# Fitting a minibinder to ribosomal protein bS16

This site on bacterial small ribosomal subunit protein bS16 poses a mixed chemical problem. Arginine-rich strands and loops lie beside aromatic side chains and a polar helix end, so a binder has to accommodate charges, greasy surfaces and hydrogen-bonding groups all at once.

Target sequence: MVRIRLKRVGAKNKPFYRIVVADSRARRDGKCLDEIGTYNPLAKGENVTLDLQKVDLWLSRGAQPTETVASFIRRLRSAAGAAKAQAA

Starting minibinder, 90 residues: SKNYDAIIDVEYDEYEDLYEANALVFKDGKEVAINIRLNKRQLVLLEAGDEEEIEKFINYLFEENPYAAEIISKEELREILLAVVKKILQ

In silico complex, binder last:
């Protein structure tokens, strides 16, 4: 199964995550299929980045996001919609 | 009443033979992520309610996630840990 999941890459007191596309049966610390974003829980302001075009592509290929990643996708899609409405 | 929300995901790592969870916790306008890794032995002990193992694991999680101690209490982390165990066993 292809998952879109968090991969912790930061040090003990510097939490940082990459948002990766990976086969759930592959080594967790091995090669992922793609890297599509980041999550820094300690960042002030925007703490998640996602390439929403890549998100759409991988979802169309049957990739399944974890619940935490799904929440990030919803958050960023909502923010993009709000920004577009204000610019209009 | 409880003043936090959590989103929990769980994955099994076949290569390492362990469970990995990410708990995204929201409390008082603050956000913390807690990465939890546990093997099958730890899962059995935690599910059985072994208080020594639960306490040891909570201390370990705060040591690995010191920023979380500033946001959530020990009892809240205990609740999150046990929710992770329940989600693995579903």
């Amino acid at each position: 199964m292809v998952r879109i999941r968090l991969k912790r890459v930061g040090a003990k007191n510097k939490p940082f995550y990459r948002i990766v596309v990976a086969d759930s049966r592959a080594r967790r610390d091995g090669k992922c299929l793609d890297e599509i974003g980041t999550y820094n829980p300690l960042a002030k302001g925007e703490n998640v980045t996602l390439d929403l075009q890549k998100v759409d592509l991988w979802l169309s290929r049957g990739a399944q996001p974890t619940e935490t990643v799904a929440s990030f996708i919803r958050r960023l899609r909502s923010a993009a919609g709000a920004a577009k409405a204000q610019a209009a | 009443s409880k003043n936090y929300d959590a989103i929990i995901d769980v994955e099994y790592d076949e290569y390492e033979d362990l469970y990995e969870a990410n708990a995204l916790v929201f409390k008082d306008g603050k956000e913390v992520a807690i990465n939890i890794r546990l093997n099958k032995r730890q899962l059995v002990l935690l599910e059985a309610g072994d208080e020594e193992e639960i306490e040891k694991f909570i201390n370990y999680l705060f040591e690995e996630n010191p920023y979380a101690a500033e946001i959530i209490s020990k009892e809240e982390l205990r609740e999150i840990l046990l929710a992770v165990v329940k989600k693995i066993l579903q």

All structures and binding effects here are computed, not measured. Each round makes one or more swaps in the current lead, meaning the best design so far, and only a predicted gain is carried forward.

## Round 1: Y15Q and E31I

The binder's loop residue Y15 rests against target R27. Its E31, on strand 3, hydrogen-bonds to target Y39 and pairs with R75. Computed binding goes down. Q15 has no lasting contact, while I31 touches target R75 and bonds to Y39 through its backbone. The lost salt bridge may matter, but either swap could be responsible.

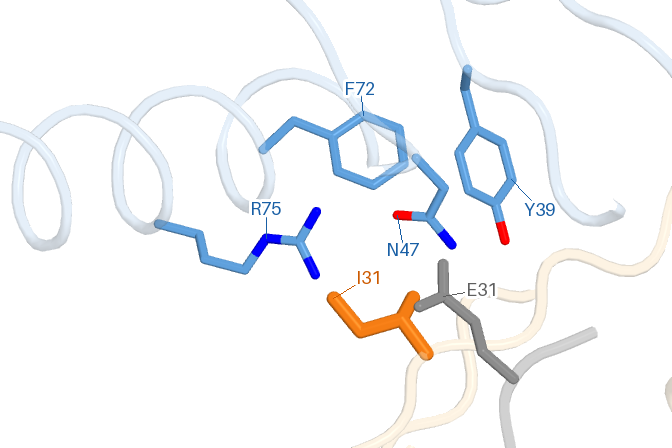
E31I near target Y39, N47, F72 and R75, with the old side chain gray, the new one orange and target residues blue. Dashes in these pictures mark polar contacts in a single prediction; the discussion ignores those that don't recur across predictions.

## Round 2: E64G

E64, on binder helix 2, only grazes target R8 and K12. The swap is predicted to be harmful. Glycine makes no stable contact, and binder Y67 leaves target P15. Less charge attraction or a more flexible helix could explain the loss.

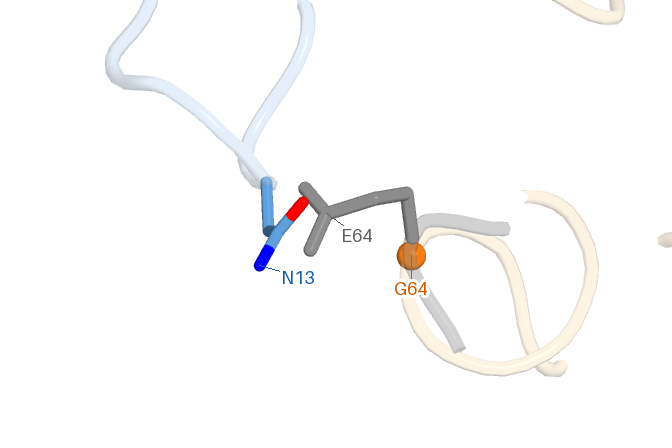
E64G near target N13, with the old binder overlaid on the new pose.

## Round 3: E14L

Binder E14 sits in a loop, brushing target R25. Computed binding is essentially unchanged, so the lead stays. Leucine finds no partner, and new contacts from binder E11 to target R28 and binder Y15 to target A26 bring no clear benefit.

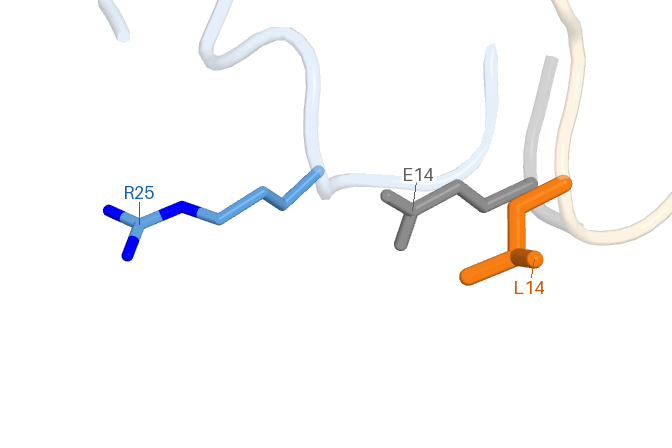
E14L beside target R25.

## Round 4: I8V

On binder strand 1, I8 just reaches target E67. Trimming it is predicted to be harmless, though no improvement. Valine keeps the same marginal contact, suggesting that the extra carbon does little at the interface.

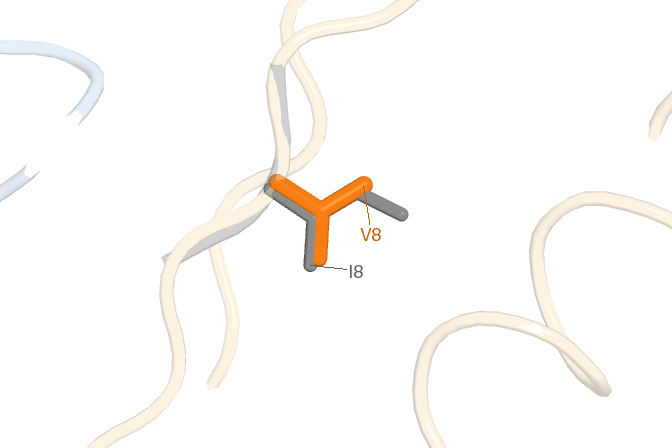
I8V, with no target residue close enough to draw.

## Round 5: L24Y

L24, on binder strand 2, nestles against target Y39 and F72. Tyrosine brings a large predicted loss. The binder can no longer be placed reliably, perhaps because a rigid ring with a polar tip fits poorly where leucine sat.

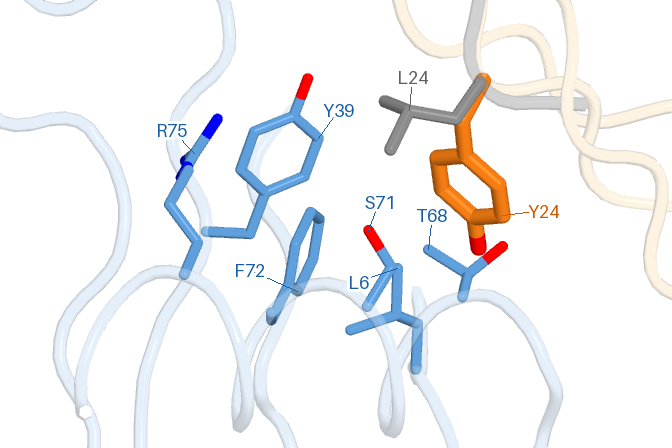
L24Y among target L6, Y39, T68, S71, F72 and R75.

## Round 6: E20Q

Binder E20, also on strand 2, forms a salt bridge with target R28. With the neutral amide, computed binding falls. Q20 holds no steady contact despite its similar size, which points to charge as the useful feature.

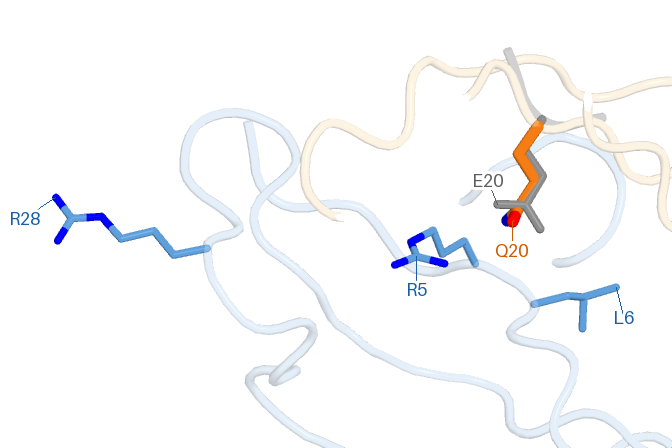
E20Q near target R5, L6 and R28.

## Round 7: I8K and R37D

Binder I8 skims target E67, while binder R37, on strand 3, lies close to the likewise positive target R28. Together the swaps are predicted to be very harmful, and no dependable pose emerges. Lysine might disturb the binder's own packing, or aspartate might suit the strand poorly, but the two effects cannot be separated.

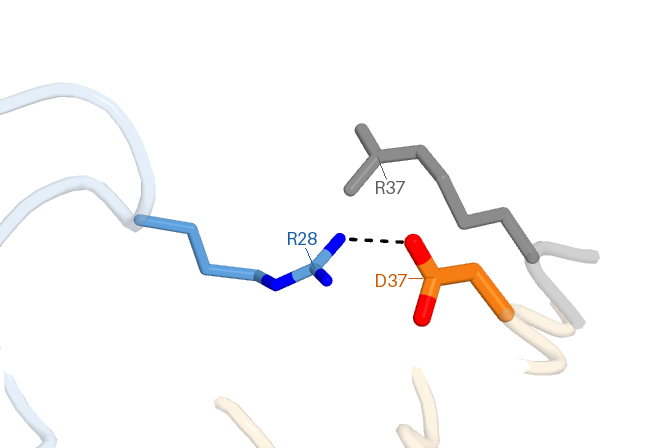
R37D beside target R28.

## Round 8: E63L

E63, on binder helix 2, makes glancing contact with target K12. The result is a predicted loss. Leucine does not engage the target, and binder A33 and Y67 lose target P41 and P15, respectively. Even a loosely placed acid may help near this basic loop.

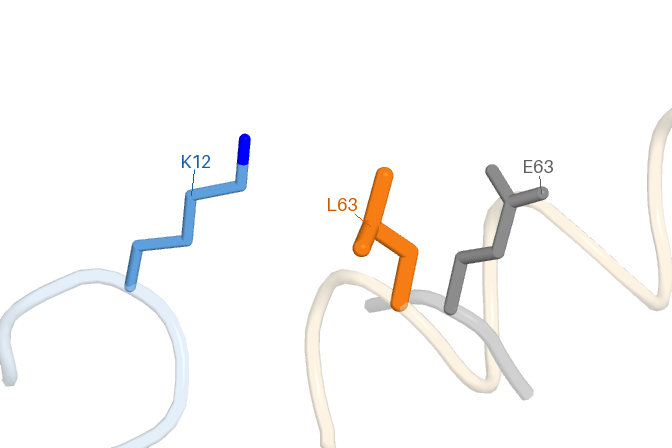
E63L beside target K12.

## Round 9: L24M

Methionine replaces the binder leucine that lies against target Y39 and F72. Computed binding goes down. M24 keeps both aromatic contacts and reaches target T68, which binder I7 loses. Hydrophobicity alone seems insufficient, and leucine's branched shape probably fits better.

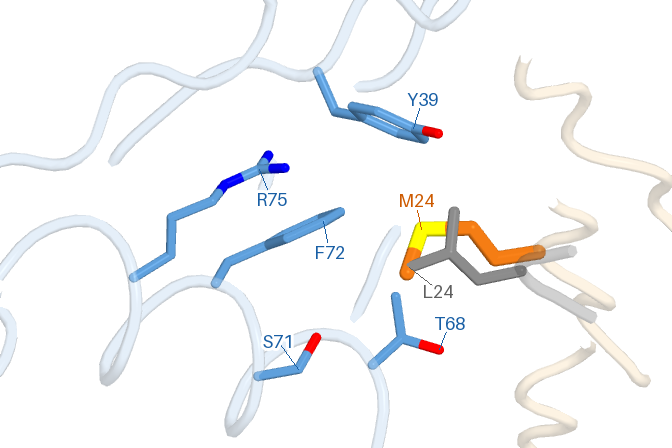
L24M among target Y39, T68, S71, F72 and R75.

## Round 10: L24H

Histidine now takes leucine's place beside target Y39 and F72. Computed binding drops sharply, leaving no trustworthy pose. As with tyrosine, a flat, polar ring appears much harder to accommodate here than flexible methionine.

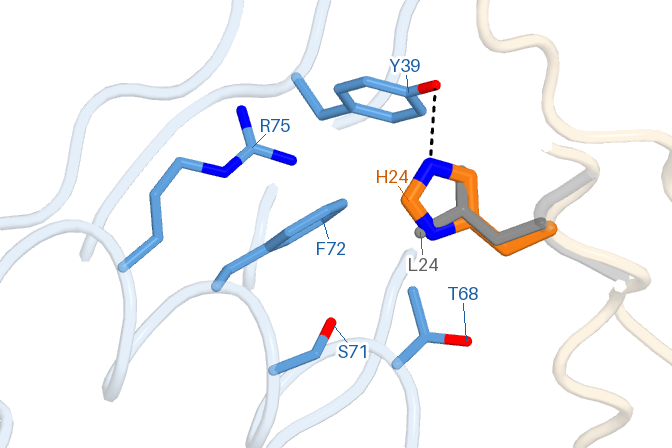
L24H among target Y39, T68, S71, F72 and R75.

## Round 11: A33I

A33, on binder strand 3, touches target Y17, Y39 and P41. The swap gives a predicted gain and enters the current lead. Isoleucine meets the same residues and probably fills the nonpolar space between them more fully, although binder N22 loses contact with target L6.

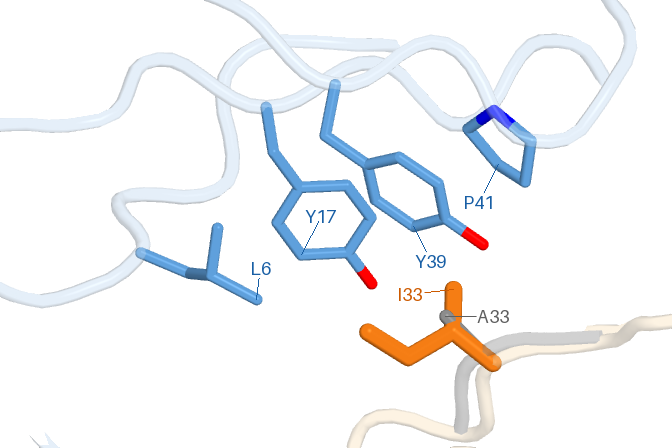
A33I among target L6, Y17, Y39 and P41.

## Round 12: D9Y and E64D

D9, on binder strand 1, hydrogen-bonds to target T66 and T68, including the T68 backbone. In this lead, binder E64 leans on target K12. The pair causes a large predicted loss, with no reliable placement of the binder. Removing aspartate's hydrogen bonds is a plausible cause, though E64D may contribute.

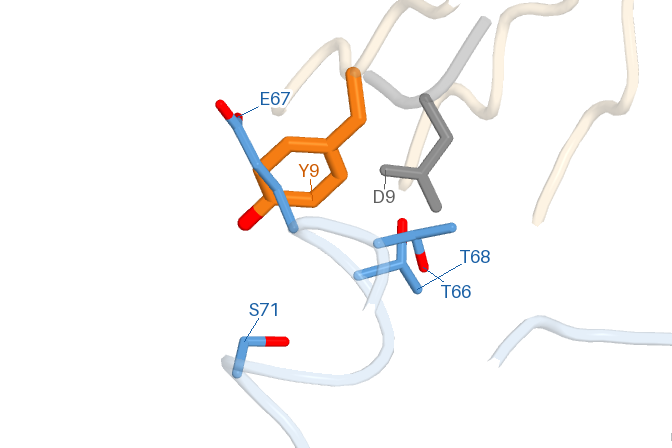
D9Y near target T66, E67, T68 and S71.

## Round 13: D13Q and R37E

D13, on binder strand 1, lies against target R28, while binder R37 now has no persistent contact. Computed binding goes up, and both swaps join the current lead.

Q13 still touches target R28, E37 forms a salt bridge to it, and binder E16 gains a hydrogen bond to its backbone. Charge reversal is an attractive explanation, but neither swap is tested alone.

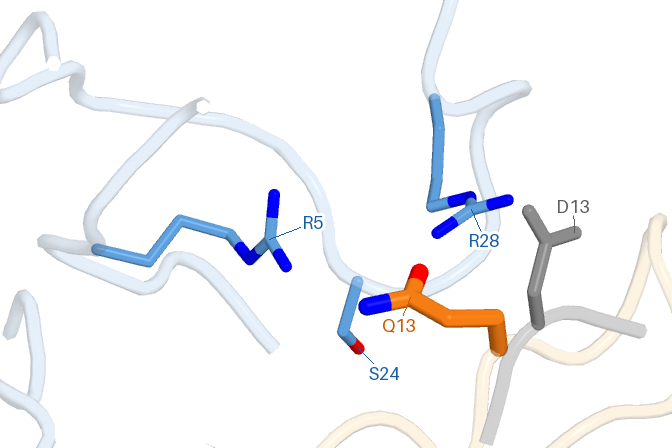
D13Q near target R5, S24 and R28.

## Round 14: D9L

This time binder D9, the hydrogen-bonding partner of target T66 and T68, changes by itself. The swap is predicted to be severely harmful, and the bound arrangement becomes uncertain. Aspartate probably caps the start of the target helix, a job for which leucine and tyrosine are both ill suited.

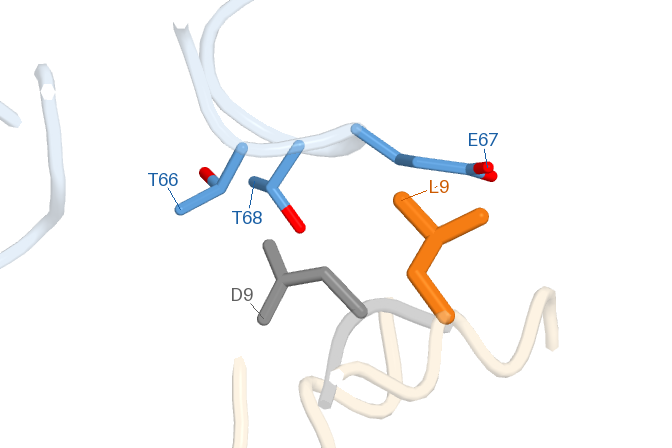
D9L near target T66, E67 and T68.

## Round 15: N65D

The binder's loop residue N65 is only in faint contact with target R8. Aspartate is predicted to be helpful and is carried forward. D65 makes a salt bridge with that arginine, likely the benefit of adding charge without adding bulk. Binder N35 also gains target Y17, and binder E64 trades a salt bridge with target K12 for a backbone hydrogen bond with N13.

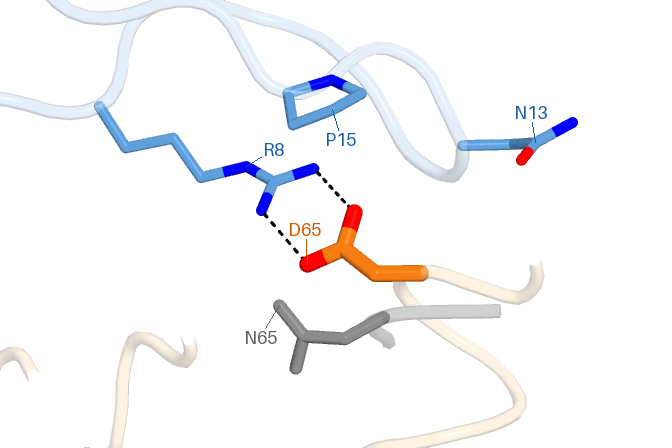
N65D near target R8, N13 and P15.

## Round 16: V10I

V10, on binder strand 1, has no regular contact with the target. Computed binding falls steeply. I10 makes none either, but the pose shifts: binder I7 leaves target E67 and T68, D9 loses its bond to target T66, and Q13 meets target R5 and S24. The added bulk may act indirectly, through the binder's internal packing.

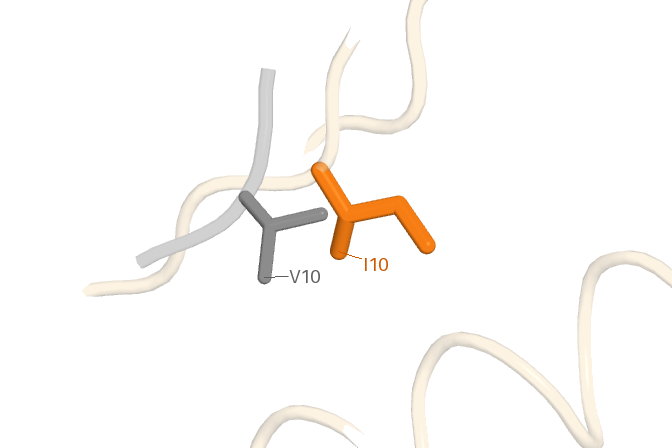
V10I, with no target residue close enough to draw.

## Round 17: D65W and P66D

Binder D65 pairs with target R8, and P66, on binder helix 3, rests on target N13. The predicted loss is large. W65 lies against the arginine and D66 hydrogen-bonds to the asparagine, but the salt bridge is gone and binder I7 and D9 lose packing with target T68. Losing either the ion pair or proline's rigidity could be to blame.

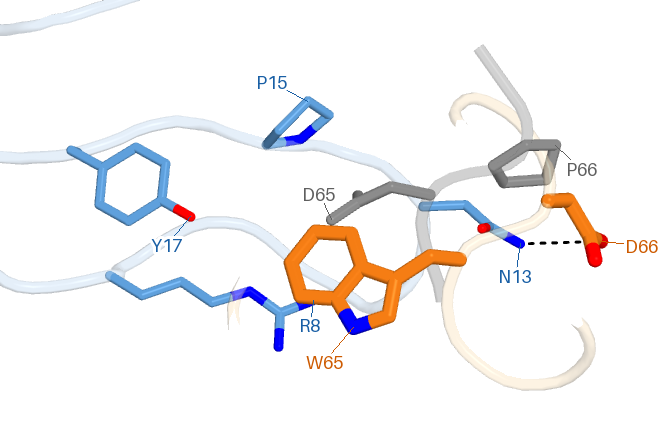
D65W and P66D near target R8, N13, P15 and Y17.

## Round 18: Q13D and E76D

Binder Q13 touches target R28, whereas E76, on binder helix 4, has no stable target partner. Computed binding holds about level, and neither swap is kept. D13 adds a bond to the target R28 backbone as binder E16 loses its own, and D76 stays unengaged. This hints that R37E mattered more in round 13, although E76D clouds the comparison.

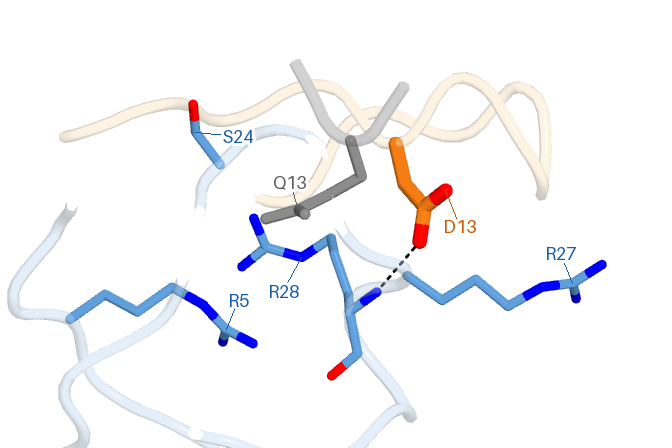
Q13D near target R5, S24, R27 and R28.

## The final design and what the target wants

The best design is the lead from round 15, carrying D13Q, A33I, R37E and N65D. Its predicted binding is far better than that of the start, and its interface is modelled with confidence.

Final sequence: SKNYDAIIDVEYQEYEDLYEANALVFKDGKEVIINIELNKRQLVLLEAGDEEEIEKFINYLFEEDPYAAEIISKEELREILLAVVKKILQ

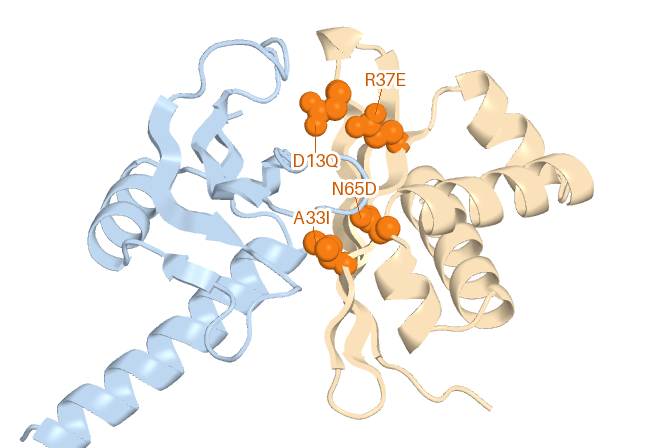
The final complex, with the target pale blue, the binder pale orange and side chains that differ from the start as orange spheres.

The predictions favor acids placed against the target's arginines. Binder E20 and E37 pair with target R28, and binder D65 with target R8. Binder E11 and E31 also pair with target R3 and R75, though their individual worth is untested. Keeping binder E63 and E64 acidic near target K12 is favored as well.

At the polar helix end, the preferred residue is aspartate at binder position 9, hydrogen-bonding to target T66 and T68. The aromatic surface favors branched aliphatic side chains: leucine at binder position 24 against target Y39 and F72, and isoleucine at 33 against target Y17, Y39 and P41.

The predictions argue against polar rings or methionine at binder position 24, removing the charge at 9 or 20, and replacing D65 and P66 together. They also discourage enlarging binder V10, a reminder that a residue with no target contact of its own can still affect how the whole binder sits.